# Sequence variants of a minibinder against an S-type pyocin

The target is an S-type pyocin from Enterobacterales.

Target sequence: MAHTGGPVQIPDRTTVTIYPKPEEVIRDTIIVFPADSELKPVYAVFNKPYGETNAKGKYSNRPYNPDKAGGPTKNLDWKGISIDQIGVDKVKLHTSRFGDSPDNKVMIDRLESILKGELQPTDIDKRYYSHELRELERYHALGVPDGVEDESVWNDAHTATLEDYKVNEKKSHYILQRLKKPMKQQS

Starting binder sequence: QIDNLDDWYMRRTKKGRKVKSLLLQIVETLEKIDKIKDKGSKERKELIKKLKELVEEFLKLAKEIQ

Co-folded model of the target and the binder:
Amino acid sequence: MAHTGGPVQIPDRTTVTIYPKPEEVIRDTIIVFPADSELKPVYAVFNKPYGETNAKGKYSNRPYNPDKAGGPTKNLDWKGISIDQIGVDKVKLHTSRFGDSPDNKVMIDRLESILKGELQPTDIDKRYYSHELRELERYHALGVPDGVEDESVWNDAHTATLEDYKVNEKKSHYILQRLKKPMKQQS
Amino acid sequence: QIDNLDDWYMRRTKKGRKVKSLLLQIVETLEKIDKIKDKGSKERKELIKKLKELVEEFLKLAKEIQ
């Protein structure tokens, strides 16, 4: 494109590129639209919504603020946990604050089957159960009312809980991966 | 890289799930538009209208996440 030339004509066929694919990983997104849509290209830089952070989780590699995490990290072990009705009720209580979540529904349905003796707990089930219970304790310590999704506290509480159990989400999954497509019709 | 938007927003926050859902719907809508070669077709024009609505909502949420 020459600076001194007239307007640059967009090719008749518009190339649409989302790079990288949204369902994989997105830090920076550039979306180019059909020329006849009259939409300007979108360039989005997502700052991770960690809030104000002053530390990085030793095991999780997530930035967070341990002063706002609902208490210090402990040295906890998920492997020996027993899944019982009282704990599953607390998982339901805590996860309800996040609204309809297909991933939480899958895990809660599994926990119900484990309670009935219909399913044997896997490491993923135990990590999920332990994490939600401990995260709920942190929410209580932070004074967040049950059922309230306070987005300002989630990252610090979540990250500290990962540190409590020495978990890296990318290496040790604590929730089953289930979605390749949006769940708009269900939410 | 994988600890990016998808893992964080999709699993835990309502906004994260909405952003992921909007991006996927935008991609799907763009793919449908690309398959319709007749630029005057009613179907393509309706998809472009849907695309504009999705992008507007996406941009609104993206600003809130900054």

All structures and binding outcomes here are computed predictions, with no affinity measurements behind them.

## Design 1: K20L

K20L replaces a lysine in the binder's helix 2 that hydrogen-bonds to the backbone of target Glu23. Predicted binding is about the same, so the starting binder remains the parent sequence, the best so far and the basis for the next edit. Leu20 finds no lasting partner, but the binder shifts and its Asp6 pairs with target Arg62, perhaps offsetting the lost bond.

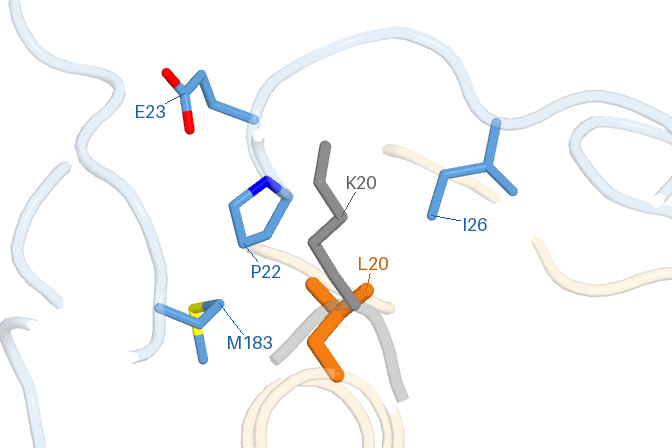
K20L near target Glu23, with the old side chain gray, the new one orange and target residues blue. Here and below, any dashes link polar atoms that lie close in one sampled model; the text follows the consensus of the predictions, so the two can differ.

## Design 2: D7P and W8D

Both edits sit at the start of helix 1, where binder Asp7 has no steady contact and Trp8 lies against target Arg62 and Trp154. The pair is predicted to strengthen binding and enters the parent sequence.

In a shifted pose, Pro7 meets target Phe46, while binder Asp8 and Asp6 both form salt bridges with Arg62, although Asp8 also comes close to the like-charged target Glu169. Proline and aspartate both suit a helix's first turn, which may add to the benefit, but neither edit can be credited alone.

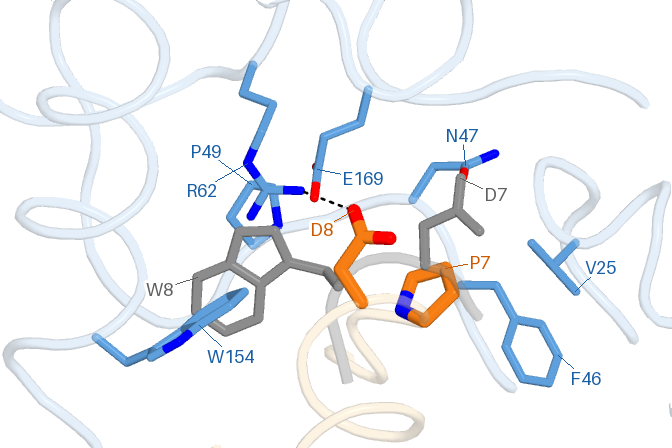
D7P and W8D with target Phe46, Arg62, Trp154 and Glu169.

## Design 3: D8N and Y9R

D8N neutralizes the aspartate facing target Arg62, and Y9R replaces the neighboring tyrosine, which hydrogen-bonds to target Glu149 and touches Glu151 and Trp154. The calculation shows no real preference, and the parent sequence stands. The pose moves, with Asn8 hydrogen-bonding to target Glu169 and Arg9 pairing with Glu151 while still touching Trp154. One set of polar contacts seems to substitute for another.

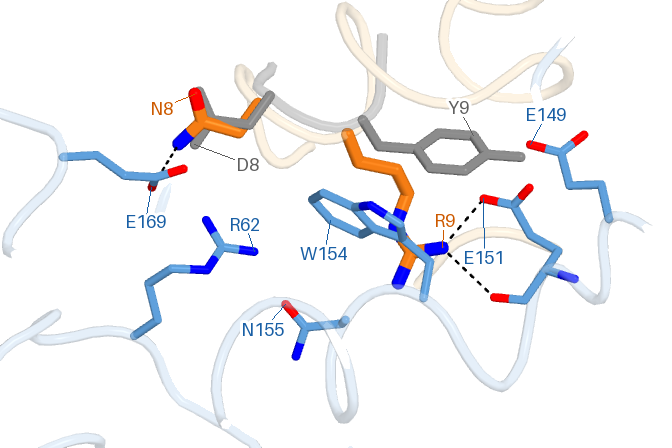
D8N and Y9R among target Arg62, Glu151, Trp154 and Glu169.

## Design 4: N4Y and L24T

N4Y enlarges a residue on the binder's strand that touches target Lys48, and L24T changes a helix 2 leucine with no stable target contact. Predicted binding hardly moves, and neither edit is kept. Tyr4 still rests on Lys48 and Thr24 stays unengaged, so the extra ring appears to add little.

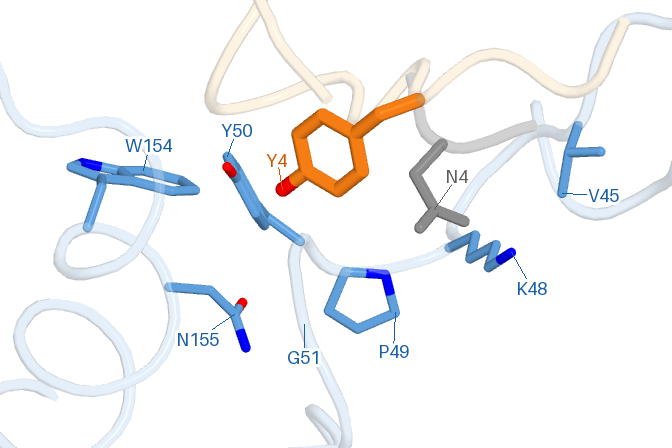
N4Y beside target Lys48, Pro49 and Tyr50.

## Design 5: I2V and L30I

I2V trims a strand residue that only grazes target Tyr43 and Ala44, while L30I reshapes a helix 2 residue seated on target Phe33 and Pro34. This design is disfavored by the calculation and set aside. Val2 makes backbone hydrogen bonds with target Tyr43 and Val45, and Ile30 keeps the leucine's partners, but binder Ile26 loses Phe33. A beta-branched residue may fit this helix less well, though the pair alone cannot establish that.

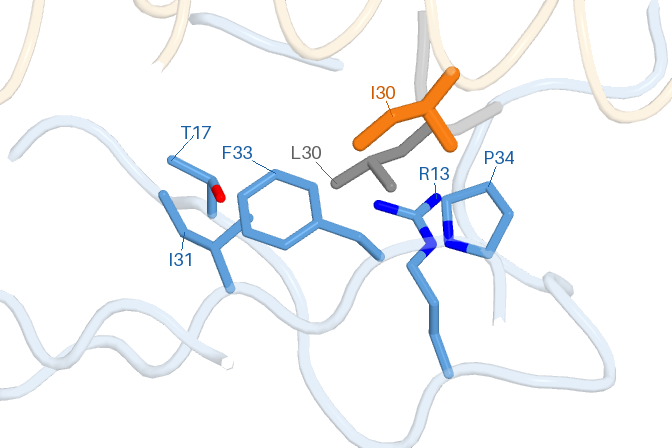
L30I against target Phe33 and Pro34.

## Design 6: I2V

Now I2V is made alone, at the same glancing contact with target Tyr43 and Ala44. Predicted binding is essentially unchanged, and the parent sequence keeps Ile2. Val2 again pairs with the backbone of target Tyr43 and Val45. This points to L30I, alone or in combination, as the liability in the previous design.

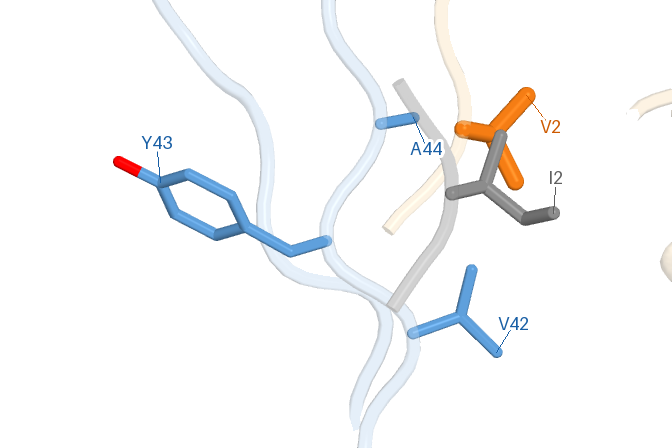
I2V alongside target Val42, Tyr43 and Ala44.

## Design 7: Q1F

Q1F puts an aromatic ring at the tip of the binder's strand, where Gln1 lies against target Tyr43. The edit is predicted to impair binding and is dropped. The binder cannot be placed reliably, so there are no contacts to explain the loss.

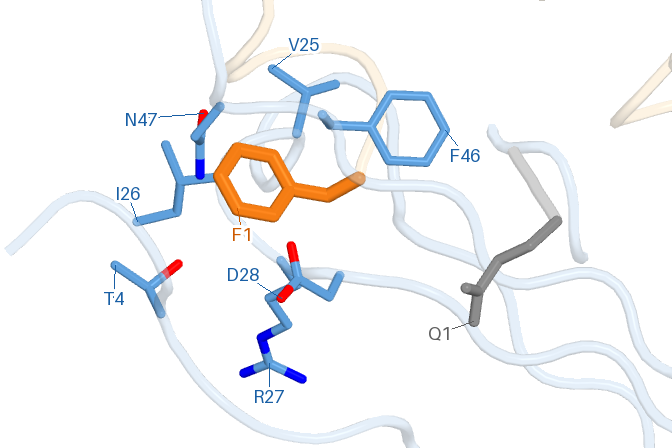
Q1F overlaid on the parent sequence's pose, with target Val25, Ile26 and Phe46.

## Design 8: N4M and L51A

N4M changes the strand residue next to target Lys48, and L51A shortens a helix 3 leucine that contacts target Phe33 and Leu39. Predicted binding is weaker, so both are discarded. No dependable pose emerges. Lost hydrophobic packing at binder position 51 is a plausible cause, since position 4 tolerates tyrosine in design 4, but the edits are not tested separately.

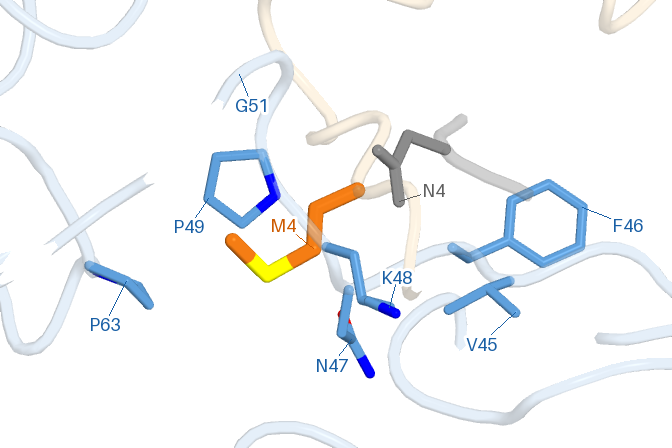
N4M overlaid on the parent sequence's pose, near target Val45, Lys48 and Pro49.

## Design 9: T13E and Q66Y

T13E adds a charge in the loop after helix 1, where binder Thr13 touches target Phe98. Q66Y replaces the terminal glutamine resting on target Tyr50. Together they are predicted to weaken binding and are not retained. The modelled complex is too uncertain to read. A carboxylate beside Phe98 could be costly, but either edit may be responsible.

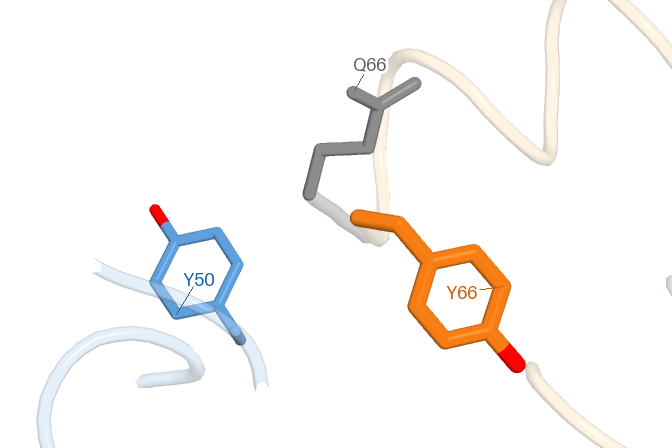
Q66Y overlaid on the parent sequence's pose, beside target Tyr50.

## Design 10: R11L and V27I

R11L removes a helix 1 arginine that forms a salt bridge with target Asp103 and touches Gln177. V27I extends a helix 2 valine lying on target Tyr19. The calculation favors this design, and it becomes the parent sequence.

Leu11 rests against Asp103 and Gln177, and Ile27 reaches target Val16 and Ile18. Binder Ile2 and Leu5 also gain backbone hydrogen bonds to target Val45 and Asn47, respectively. Better nonpolar packing and strand pairing may outweigh the lost salt bridge, though each edit's share is unknown.

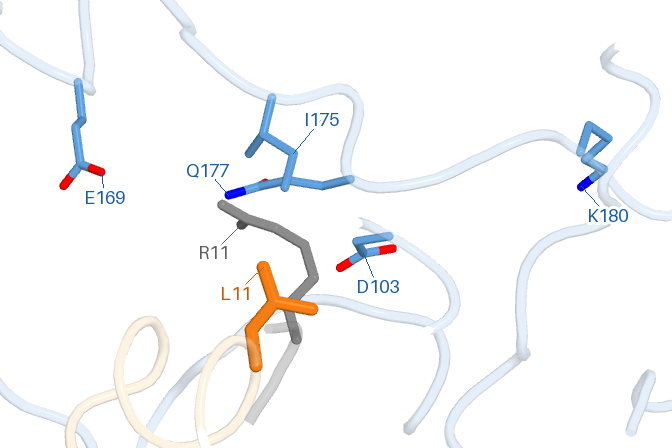
R11L near target Asp103 and Gln177.

## Design 11: N4W and D8Y

N4W and D8Y introduce two large rings. Binder Asn4 now pairs with the backbone of target Val45 and touches Pro49 and Tyr50, while Asp8 bridges to target Arg62. The design is disfavored by the calculation, leaving the parent sequence as it is.

Trp4 keeps the Val45 bond and contacts target Phe46 and Lys48, while Tyr8 lies against target Glu169 with no salt bridge. Binder Leu5 and Asp6 lose their backbone bonds to target Asn47, suggesting that the combined bulk disturbs strand pairing.

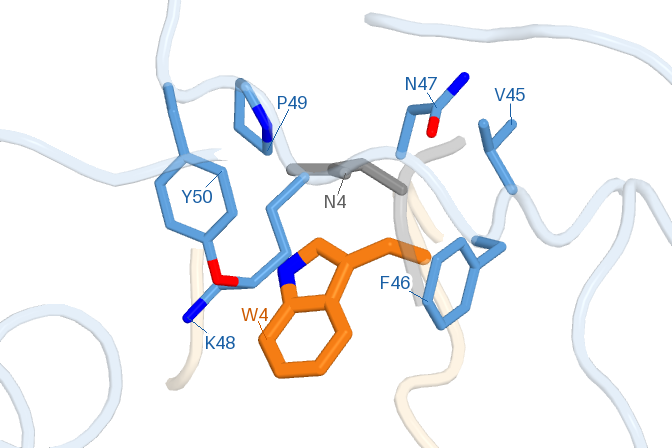
N4W with target Val45, Phe46, Asn47 and Lys48.

## Design 12: K52I

K52I replaces a helix 3 lysine that lies across target Ser37 and Leu39. Weaker binding is predicted, so Lys52 stays. Ile52 retains only Leu39, and the binder shifts, breaking the backbone bonds from its Ile2 to target Tyr43 and Val45. The long, flexible lysine may help seat the binder in a way that the shorter, branched isoleucine cannot.

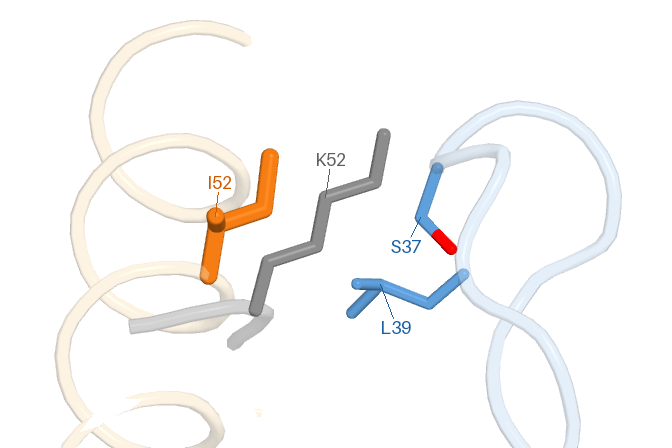
K52I next to target Ser37 and Leu39.

## Design 13: K14H and R17L

K14H and R17L alter two basic residues in helix 2. Binder Lys14 contacts target Phe98, Gly99 and Glu149, while Arg17 hydrogen-bonds to the backbone of target Phe98 and Asp100 and touches Ser101. The pair is predicted to impair binding and is left behind.

His14 makes a backbone bond with Phe98, but Leu17 only brushes this target loop, and the shifted binder loses some strand pairing. Leucine's side chain cannot donate arginine's hydrogen bonds, a likely contribution that the double edit does not isolate.

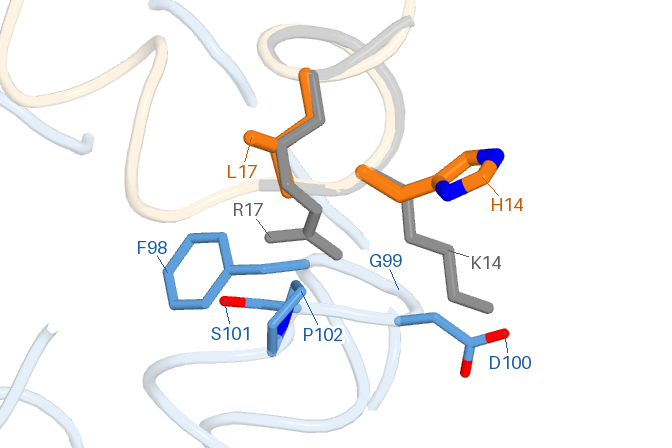
K14H and R17L at target Phe98 through Pro102, with the old binder overlaid on the new pose.

## Design 14: Q1W

Q1W swaps the glutamine against target Tyr43 for tryptophan. Predicted binding is weaker, and Gln1 is retained. Trp1 still touches Tyr43, so the contacts offer no explanation. Taken with Q1F, the result suggests that this end of the strand accommodates aromatic bulk poorly.

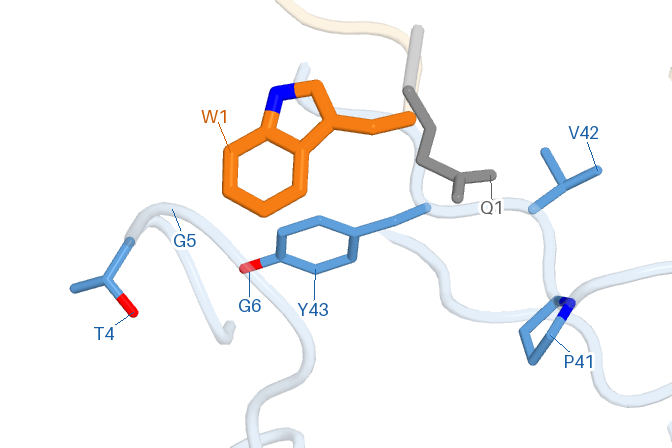
Q1W near target Pro41, Val42 and Tyr43.

## Design 15: D3V

D3V replaces a strand aspartate in only faint contact with target Val45 and Tyr50. The edit is predicted to improve binding by a large margin and is carried forward.

Val3 sits against target Ala44 and takes over from binder Ile2 the backbone bonds to target Tyr43 and Val45. Binder Gln1 now pairs with the backbone of target Pro41 and Tyr43, and Ile2 lies against Tyr43. Valine suits a beta strand much better than aspartate does, which probably supports this new register and places a nonpolar group against Ala44.

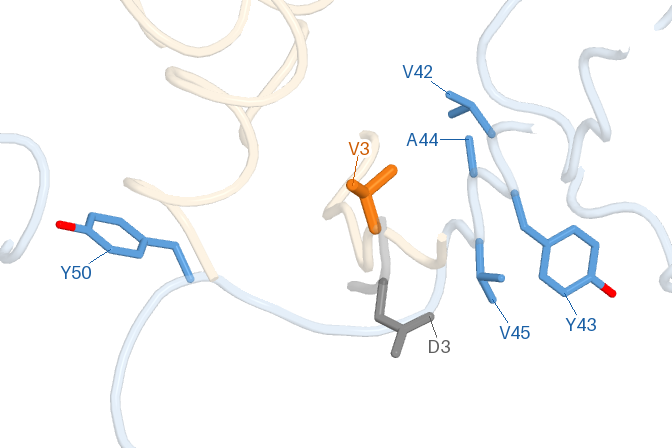
D3V alongside target Tyr43, Ala44 and Val45.

## The design with D3V, D7P, W8D, R11L and V27I

Design 15 ranks highest in the series, with a confidently modelled interface and far stronger predicted binding than the starting binder.

Final binder sequence: QIVNLDPDYMLRTKKGRKVKSLLLQIIETLEKIDKIKDKGSKERKELIKKLKELVEEFLKLAKEIQ

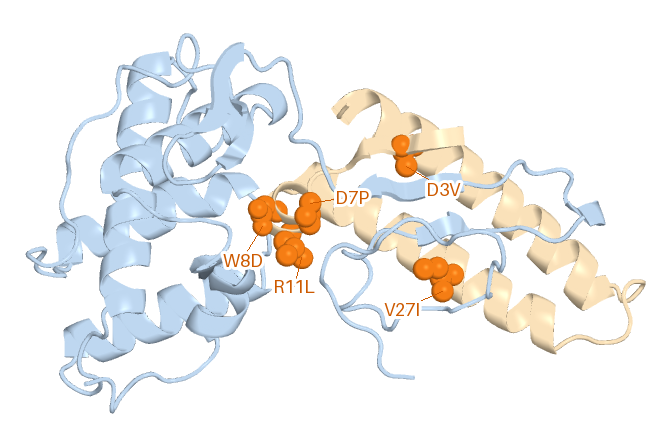
The final complex, with the target pale blue, the binder pale orange and side chains that differ from the start as orange spheres.

## What this target wants from a binder

The predictions favor a binder whose first five residues pair as a strand along target Pro41 to Asn47. Valine in place of aspartate at binder position 3 is the clearest single gain. Just beyond, they favor the combination of Pro7, against target Phe46, and Asp8, which joins binder Asp6 at target Arg62. Leu11 and Ile27 are likewise supported only as a pair, and Leu11 has no steady contact in the final model.

Hydrophobic binder residues Ile26, Leu30, Leu51 and Val55 gather around target Phe33, with Lys52 alongside on target Ser37 and Leu39. Long basic side chains serve the other patch: binder Arg12 pairs with target Glu132 and rests on Trp154, while binder Lys14 and Arg17 hold the region around target Phe98.

The calculation disfavors phenylalanine or tryptophan at binder position 1, isoleucine at 52 and probably isoleucine at 30. Paired edits argue more tentatively against shrinking Leu51, replacing Lys14 and Arg17, putting large rings at both 4 and 8, or combining Glu13 with Tyr66.